The target was the putative quinol monooxygenase YgiN from Bacillota.

Target sequence: MITLIAKLKAQPGKEALLADECVKLAKNVREHEQGCLMYIPHVSTENPAEIVFFEKYIDQEAFHAHGQTPYFKAYKEKCGELAEGNSKIQFIKELI

Starting minibinder sequence: SPTEGLSPAEKERYDAARNRALLVVNYATPANIDEELEEVEDDELVMELLLKQMVAARAEYERKAAETGDPAAAREAREIAEMIEIIRERMRRQ

Predicted starting complex, target first:
């Protein structure tokens, strides 16, 4: 079980464009990745540029497979145009 | 298995290092690899696992390109090969 949050920030003026790309990515993940148990993009209610994904994978192989998909690679290219810097990832563990 | 005979704490340490290495495999590109490595390059276990995972990934994309003729698979193999050299250089400086 791998649980993580992924944080990224839109460039000024690109908040809606980045959010659209995150939603498009999530639809592909939910449709195609049986090993991905949770994949939910969120936007901060305090800062519309800040997006947080909540992600859960059954194991390391499922997490690796996510990174190998053509739509994740396309998403990474779009982030180069729309996001400020790189995504920041934190591995987390459920307490219950 | 690679964690056989490890204590629970050692197994947890190894699994965390594997996850961190997989993170770099998933997110790194030739353009951002230096930044990605800055967060992990001081961890010898993470760097060793990262190199193993990148070498395996390159071989998989090379096989896919040979079997299918897919130019995207060939491009991916070349980008991974470039990143492997950067990883090896960082490990030599440790």
């Amino acid at each position: 079980m791998i649980t993580l949050i992924a944080k990224l920030k839109a460039q000024p003026g690109k908040e809606a464009l980045l959010a659209d790309e995150c939603v498009k990515l999530a639809k592909n993940v939910r449709e195609h990745e049986q090993g991905c148990l949770m994949y939910i993009p969120h936007v901060s209610t305090e800062n519309p540029a800040e997006i947080v994904f909540f992600e859960k994978y059954i194991d390391q192989e499922a997490f690796h497979a996510h990174g190998q998909t053509p739509y994740f690679k396309a998403y990474k290219e779009k982030c180069g145009e729309l996001a400020e810097g790189n995504s920041k990832i934190q591995f987390i563990k459920e307490l219950i | 298995s690679p964690t056989e005979g490890l204590s629970p704490a050692e197994k947890e340490r190894y699994d965390a290092a594997r996850n961190r290495a997989l993170l770099v495999v998933n997110y790194a590109t030739p353009a951002n690899i230096d930044e990605e490595l800055e967060e992990v390059e001081d961890d010898e276990l993470v760097m060793e696992l990262l190199l193993k995972q990148m070498v395996a990934a390159r071989a998989e994309y090379e096989r896919k390109a040979a079997e299918t003729g897919d130019p995207a698979a060939a491009r991916e193999a070349r980008e991974i090969a470039e990143m492997i050299e950067i990883i090896r250089e960082r490990m030599r400086r440790q």

All structures and binding effects described here were computed, not measured.

With Asn26Thr in place, the binder was predicted to fall far short of the starting design. Asn26, in binder helix 1, had hydrogen-bonded to the backbone of target Phe63 and rested against Gly67. Threonine kept a main-chain bond to target Lys76 but traded the other contacts for packing on Phe63 and Phe72, suggesting that its shorter, branched side chain could not replace the amide. The starting design remained the template, the best design so far on which the next mutant was built.

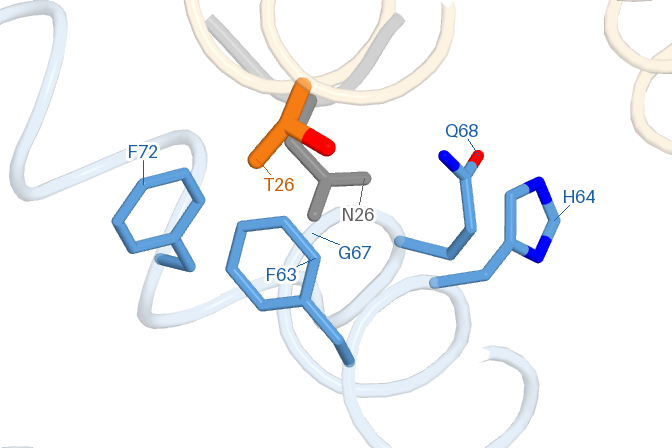
Asn26Thr, with the old side chain in gray, the new one in orange, and target Phe63, His64, Gly67, Gln68 and Phe72 in blue. Throughout, dashed lines are the polar contacts of just the one model drawn; the text counts only contacts that most of the models share.

Introducing Asp15Glu/Ala57Leu raised predicted binding. In helix 1, Asp15 had only grazed target Gln60, whereas the longer glutamate hydrogen-bonded to it. In helix 3, leucine reached target Gln68, where alanine had made no lasting contact. Binder Asn19 also settled against Gln60. Extra reach may have helped at either site, but neither swap was tested alone. Both entered the template.

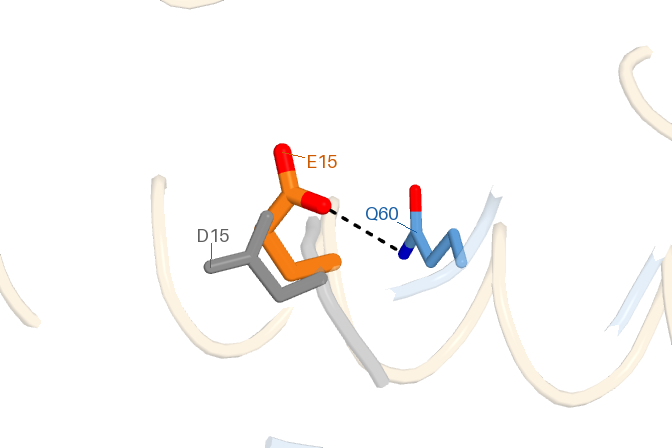
Asp15Glu beside target Gln60.

Against the target, the Glu76Arg mutant was computed to perform worse than the template. Binder Glu76, in helix 4, had formed a salt bridge with target Lys73. Arginine lay against target Gln68 instead, the binder shifted, and its Glu15 and Arg18 lost their hold on Gln60. Reversing the charge opposite a lysine was the likely cause, and the swap was dropped.

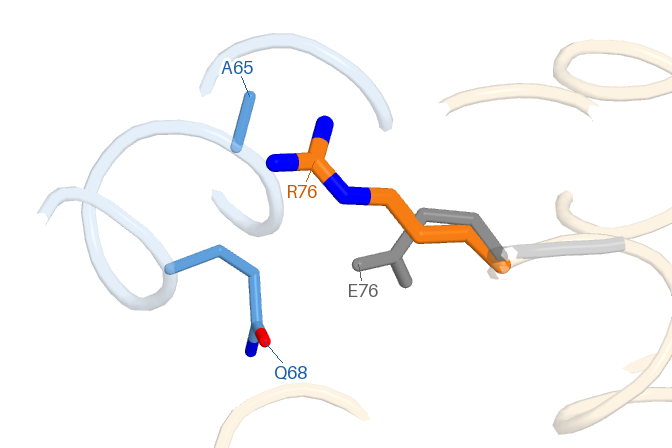
Glu76Arg near target Ala65 and Gln68, with the old binder laid onto the new pose.

There was reason to expect that Tyr27Phe made binding weaker. Tyr27, in helix 1, had touched target Phe72, Ser87 and Ile89, and without its hydroxyl the ring lost Ser87. Binder Glu15 and Asn19 also lost contacts with target Gln60, although new polar links formed elsewhere. These mixed changes gave no clear explanation. The template kept tyrosine.

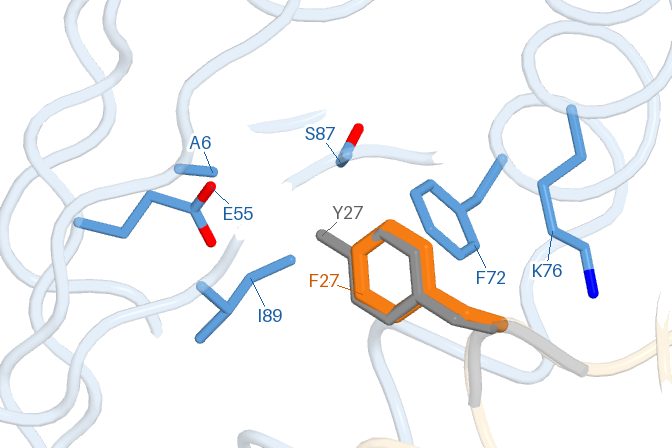
Tyr27Phe among target residues including Phe72, Ser87 and Ile89.

For Arg18Val, the prediction was a probable gain in affinity. Arg18, in helix 1, had both packed against target Gln60 and hydrogen-bonded to it. Valine kept only the packing, and binder Asn19 ceased to pack there, so the contacts did not explain the gain. A compact nonpolar group may have been cheaper to hold in place than a flexible, charged one. Val18 was carried forward.

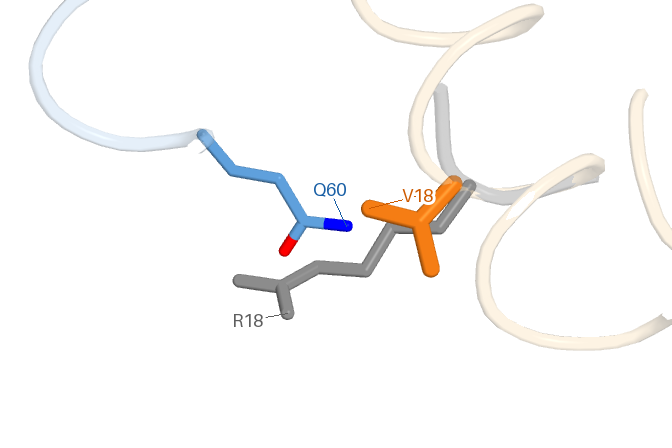
Arg18Val beside target Gln60.

As for Val18Ile, modelled binding was essentially unaffected. Isoleucine leaned on target Gln60 just as valine had, and its extra carbon found no new partner. Either branched nonpolar residue seemed sufficient, and the template retained valine.

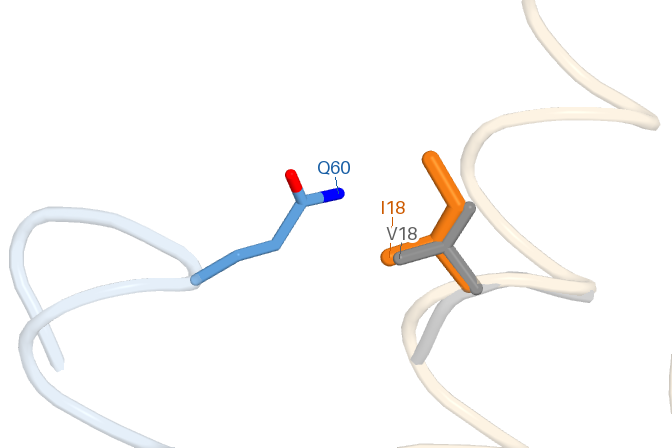
Val18Ile next to target Gln60.

With Arg20Gln in place, the binder roughly matched the template in predicted binding. Both side chains lay against target Phe91 from helix 1, presumably through their methylene groups, so the positive charge appeared dispensable. Binder Leu23 lost contact with target Phe63 at no evident cost. Arg20 stayed.

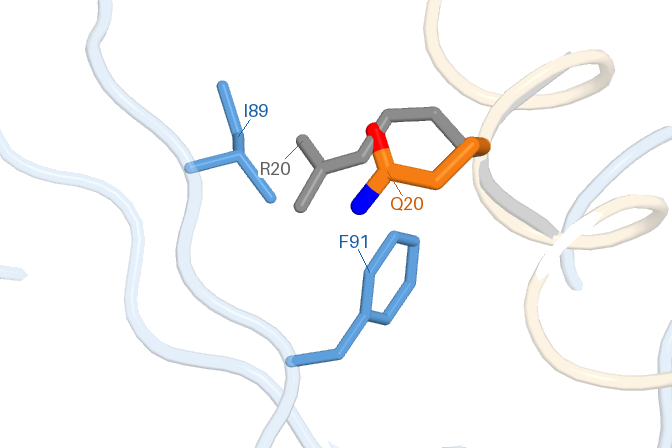
Arg20Gln with target Ile89 and Phe91.

Introducing Glu35Asn left predicted binding intact. Glu35, in helix 2, had hydrogen-bonded to target Asn86, which the shorter asparagine scarcely reached. That bond seemed to be worth little, as is common where water can substitute for a polar partner. The template was unchanged.

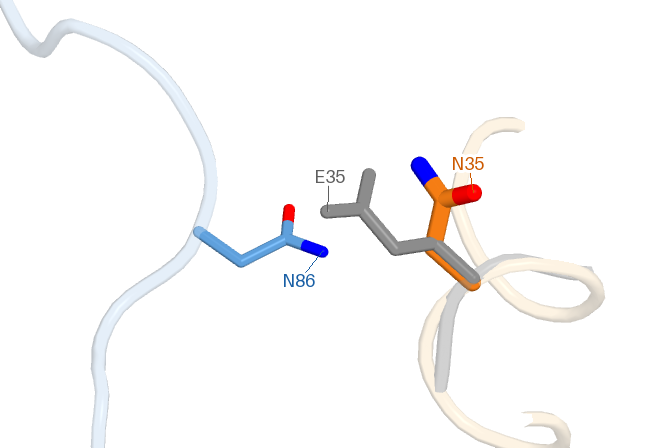
Glu35Asn beside target Asn86.

Made again on the template that now carried Val18, the Glu76Arg mutant was predicted to perform far worse. The salt bridge to target Lys73 disappeared, as did the hydrogen bond from binder Tyr61 to that lysine. The arginine also sat close to target Lys76, so an attraction had apparently become a repulsion. Glutamate was retained.

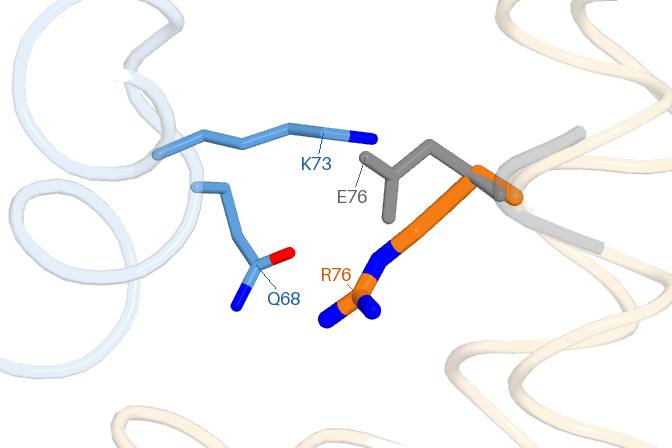
Glu76Arg with target Gln68 and Lys73.

The Tyr27Arg swap was expected to make binding much weaker. Tyrosine had covered target Phe72, Ser87 and Ile89, but arginine found no stable partner. The binder moved, separating its Val18 from target Gln60 and its Asn19 from Ile2 and Gln60. A charged group was probably a poor match for this largely nonpolar patch, and the mutant was set aside.

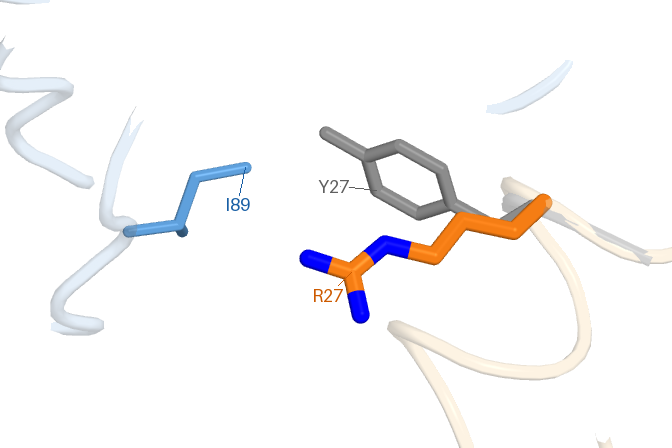
Tyr27Arg near target Ile89, with the old binder superimposed on the new pose.

The computed verdict on Leu22Asn/Asn26Thr was a probable large loss of affinity. Leu22, in helix 1, had packed against target Gln60, Phe63 and His64. Asparagine still touched Phe63 and His64, and it hydrogen-bonded to His64 and the Gln60 backbone. Thr26 again lacked the bond to the target's Phe63 backbone. Because Asn26Thr alone had been very damaging, it could have accounted for the loss, leaving the effect of Leu22Asn uncertain. Neither swap was kept.

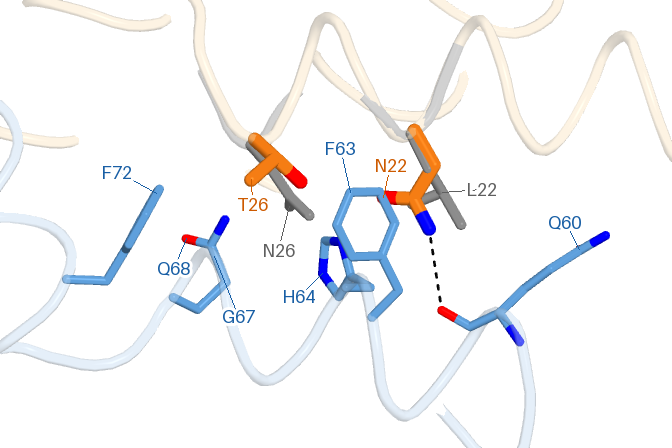
Leu22Asn/Asn26Thr with target Gln60, Phe63, His64, Gly67, Gln68 and Phe72.

In the case of Glu76Trp, modelled binding suffered severely. Tryptophan gave up the salt bridge to target Lys73 and spread over His64, Ala65 and Gln68. The binder shifted, and its Val18 and Asn19 lost their contacts with target Gln60. As with arginine, removing the acid seemed to cost more than any new contact repaid. Glu76 remained.

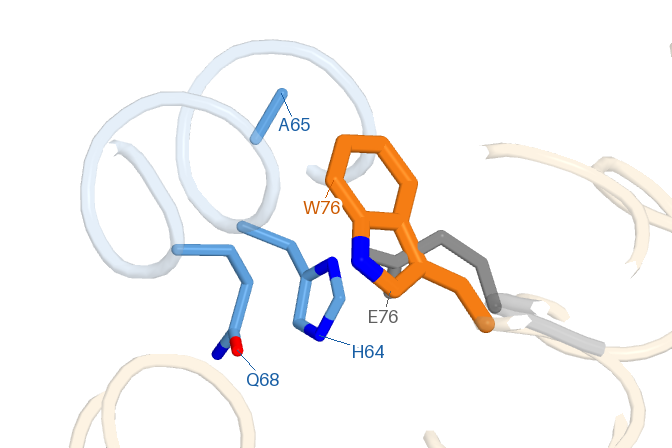
Glu76Trp against target His64, Ala65 and Gln68, with the old binder overlaid on the new pose.

With Leu22Ser/Thr29Tyr in place, the binder was predicted to underperform the template. Serine hydrogen-bonded to target Gln60 and still touched Phe63, but it lost His64, while binder Asn19 lost its bond to Gln60. In the loop after helix 1, Thr29 had brushed target Lys76, and tyrosine made no persistent contact. Reduced packing at position 22 was a plausible cause, though the swaps were not separated. Both were discarded.

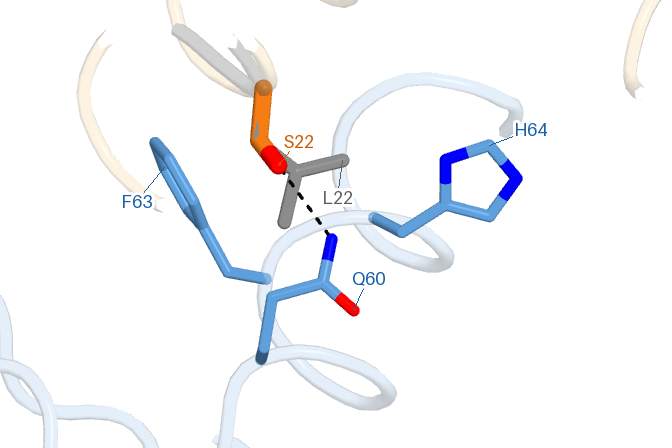
Leu22Ser with target Gln60, Phe63 and His64.

Introducing Tyr27Met left computed binding about the same. Methionine kept the contact with target Phe72 while giving up Ser87 and Ile89. A flexible nonpolar chain apparently served where charged arginine had not, but the contacts did not reveal why phenylalanine had fared poorly. The template still carried Tyr27.

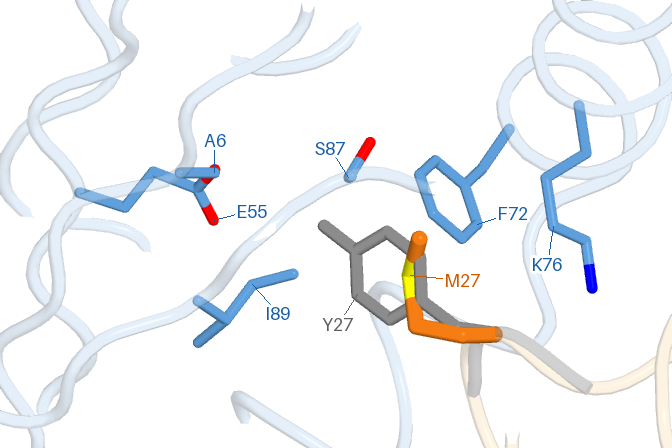
Tyr27Met among target residues including Phe72, Ser87 and Ile89.

Against the target, the Glu35Gln mutant was predicted to perform on par with the template. Glutamine preserved the hydrogen bond to target Asn86 without the negative charge. Taken with the asparagine mutant, this suggested that neither charge nor exact length mattered much here. Glu35 was left in place.

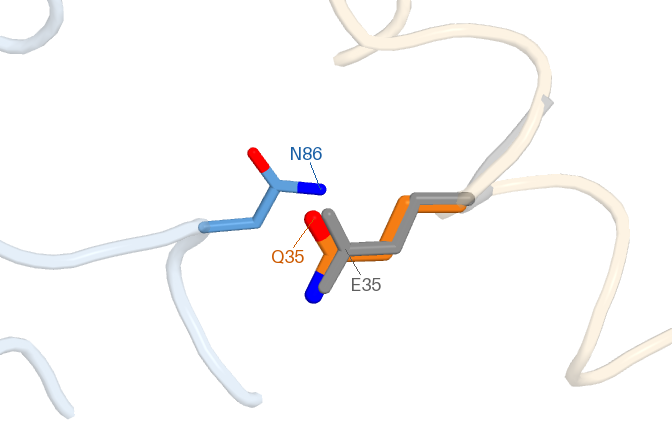
Glu35Gln next to target Asn86.

There was reason to expect that Leu23Ala made binding stronger. Although smaller, alanine touched the same target residues from helix 1: Phe63, Ile89 and Phe91. Binder Arg20 gained a hydrogen bond to the Ile89 backbone, and the binder loop engaged target Lys76 through the Ala28 backbone and packing by Thr29, while Glu35 lost a bond to target Asn86. Less bulk may have let the helix sit closer to the target. Ala23 joined the template.

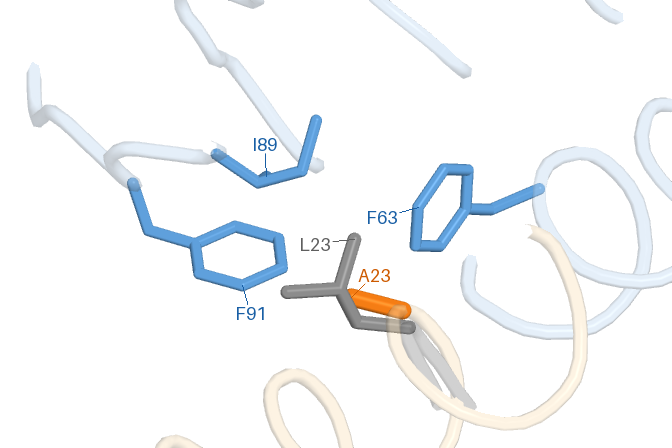
Leu23Ala facing target Phe63, Ile89 and Phe91.

The best design overall was Asp15Glu/Arg18Val/Leu23Ala/Ala57Leu, which had a confidently modelled interface and was predicted to bind far better than the starting design.

Final sequence: SPTEGLSPAEKERYEAAVNRALAVVNYATPANIDEELEEVEDDELVMELLLKQMVALRAEYERKAAETGDPAAAREAREIAEMIEIIRERMRRQ

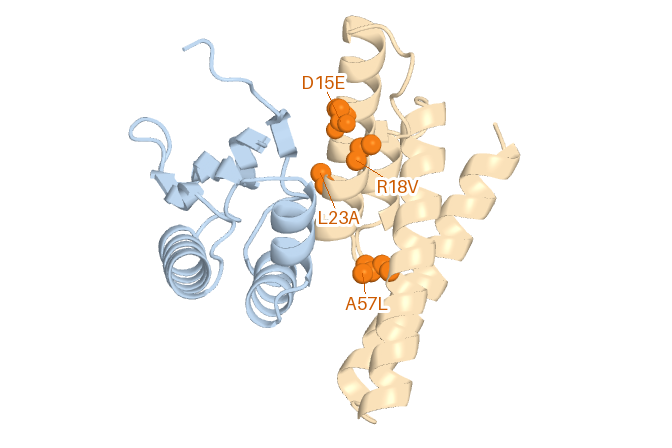
The final complex, with the target in pale blue, the binder in pale orange and the side chains that differ from the start as orange spheres.

The predictions favored a binder that laid helix 1 across target Gln60, Phe63, Phe72, Ile89 and Phe91. Along that helix they preferred Asn26 for its bond to the target backbone, a small alanine at 23, valine or isoleucine at 18, and tyrosine or methionine at 27. Leucine at 22, glutamate at 15 and leucine at 57 in helix 3 were supported only by paired swaps. A second anchor appeared to be the acidic Glu76 in helix 4, opposite target Lys73, whereas binder positions 20 and 35 tolerated neutral amides. The predictions argued against threonine at 26, arginine or phenylalanine at 27, and arginine or tryptophan in place of the acid at 76.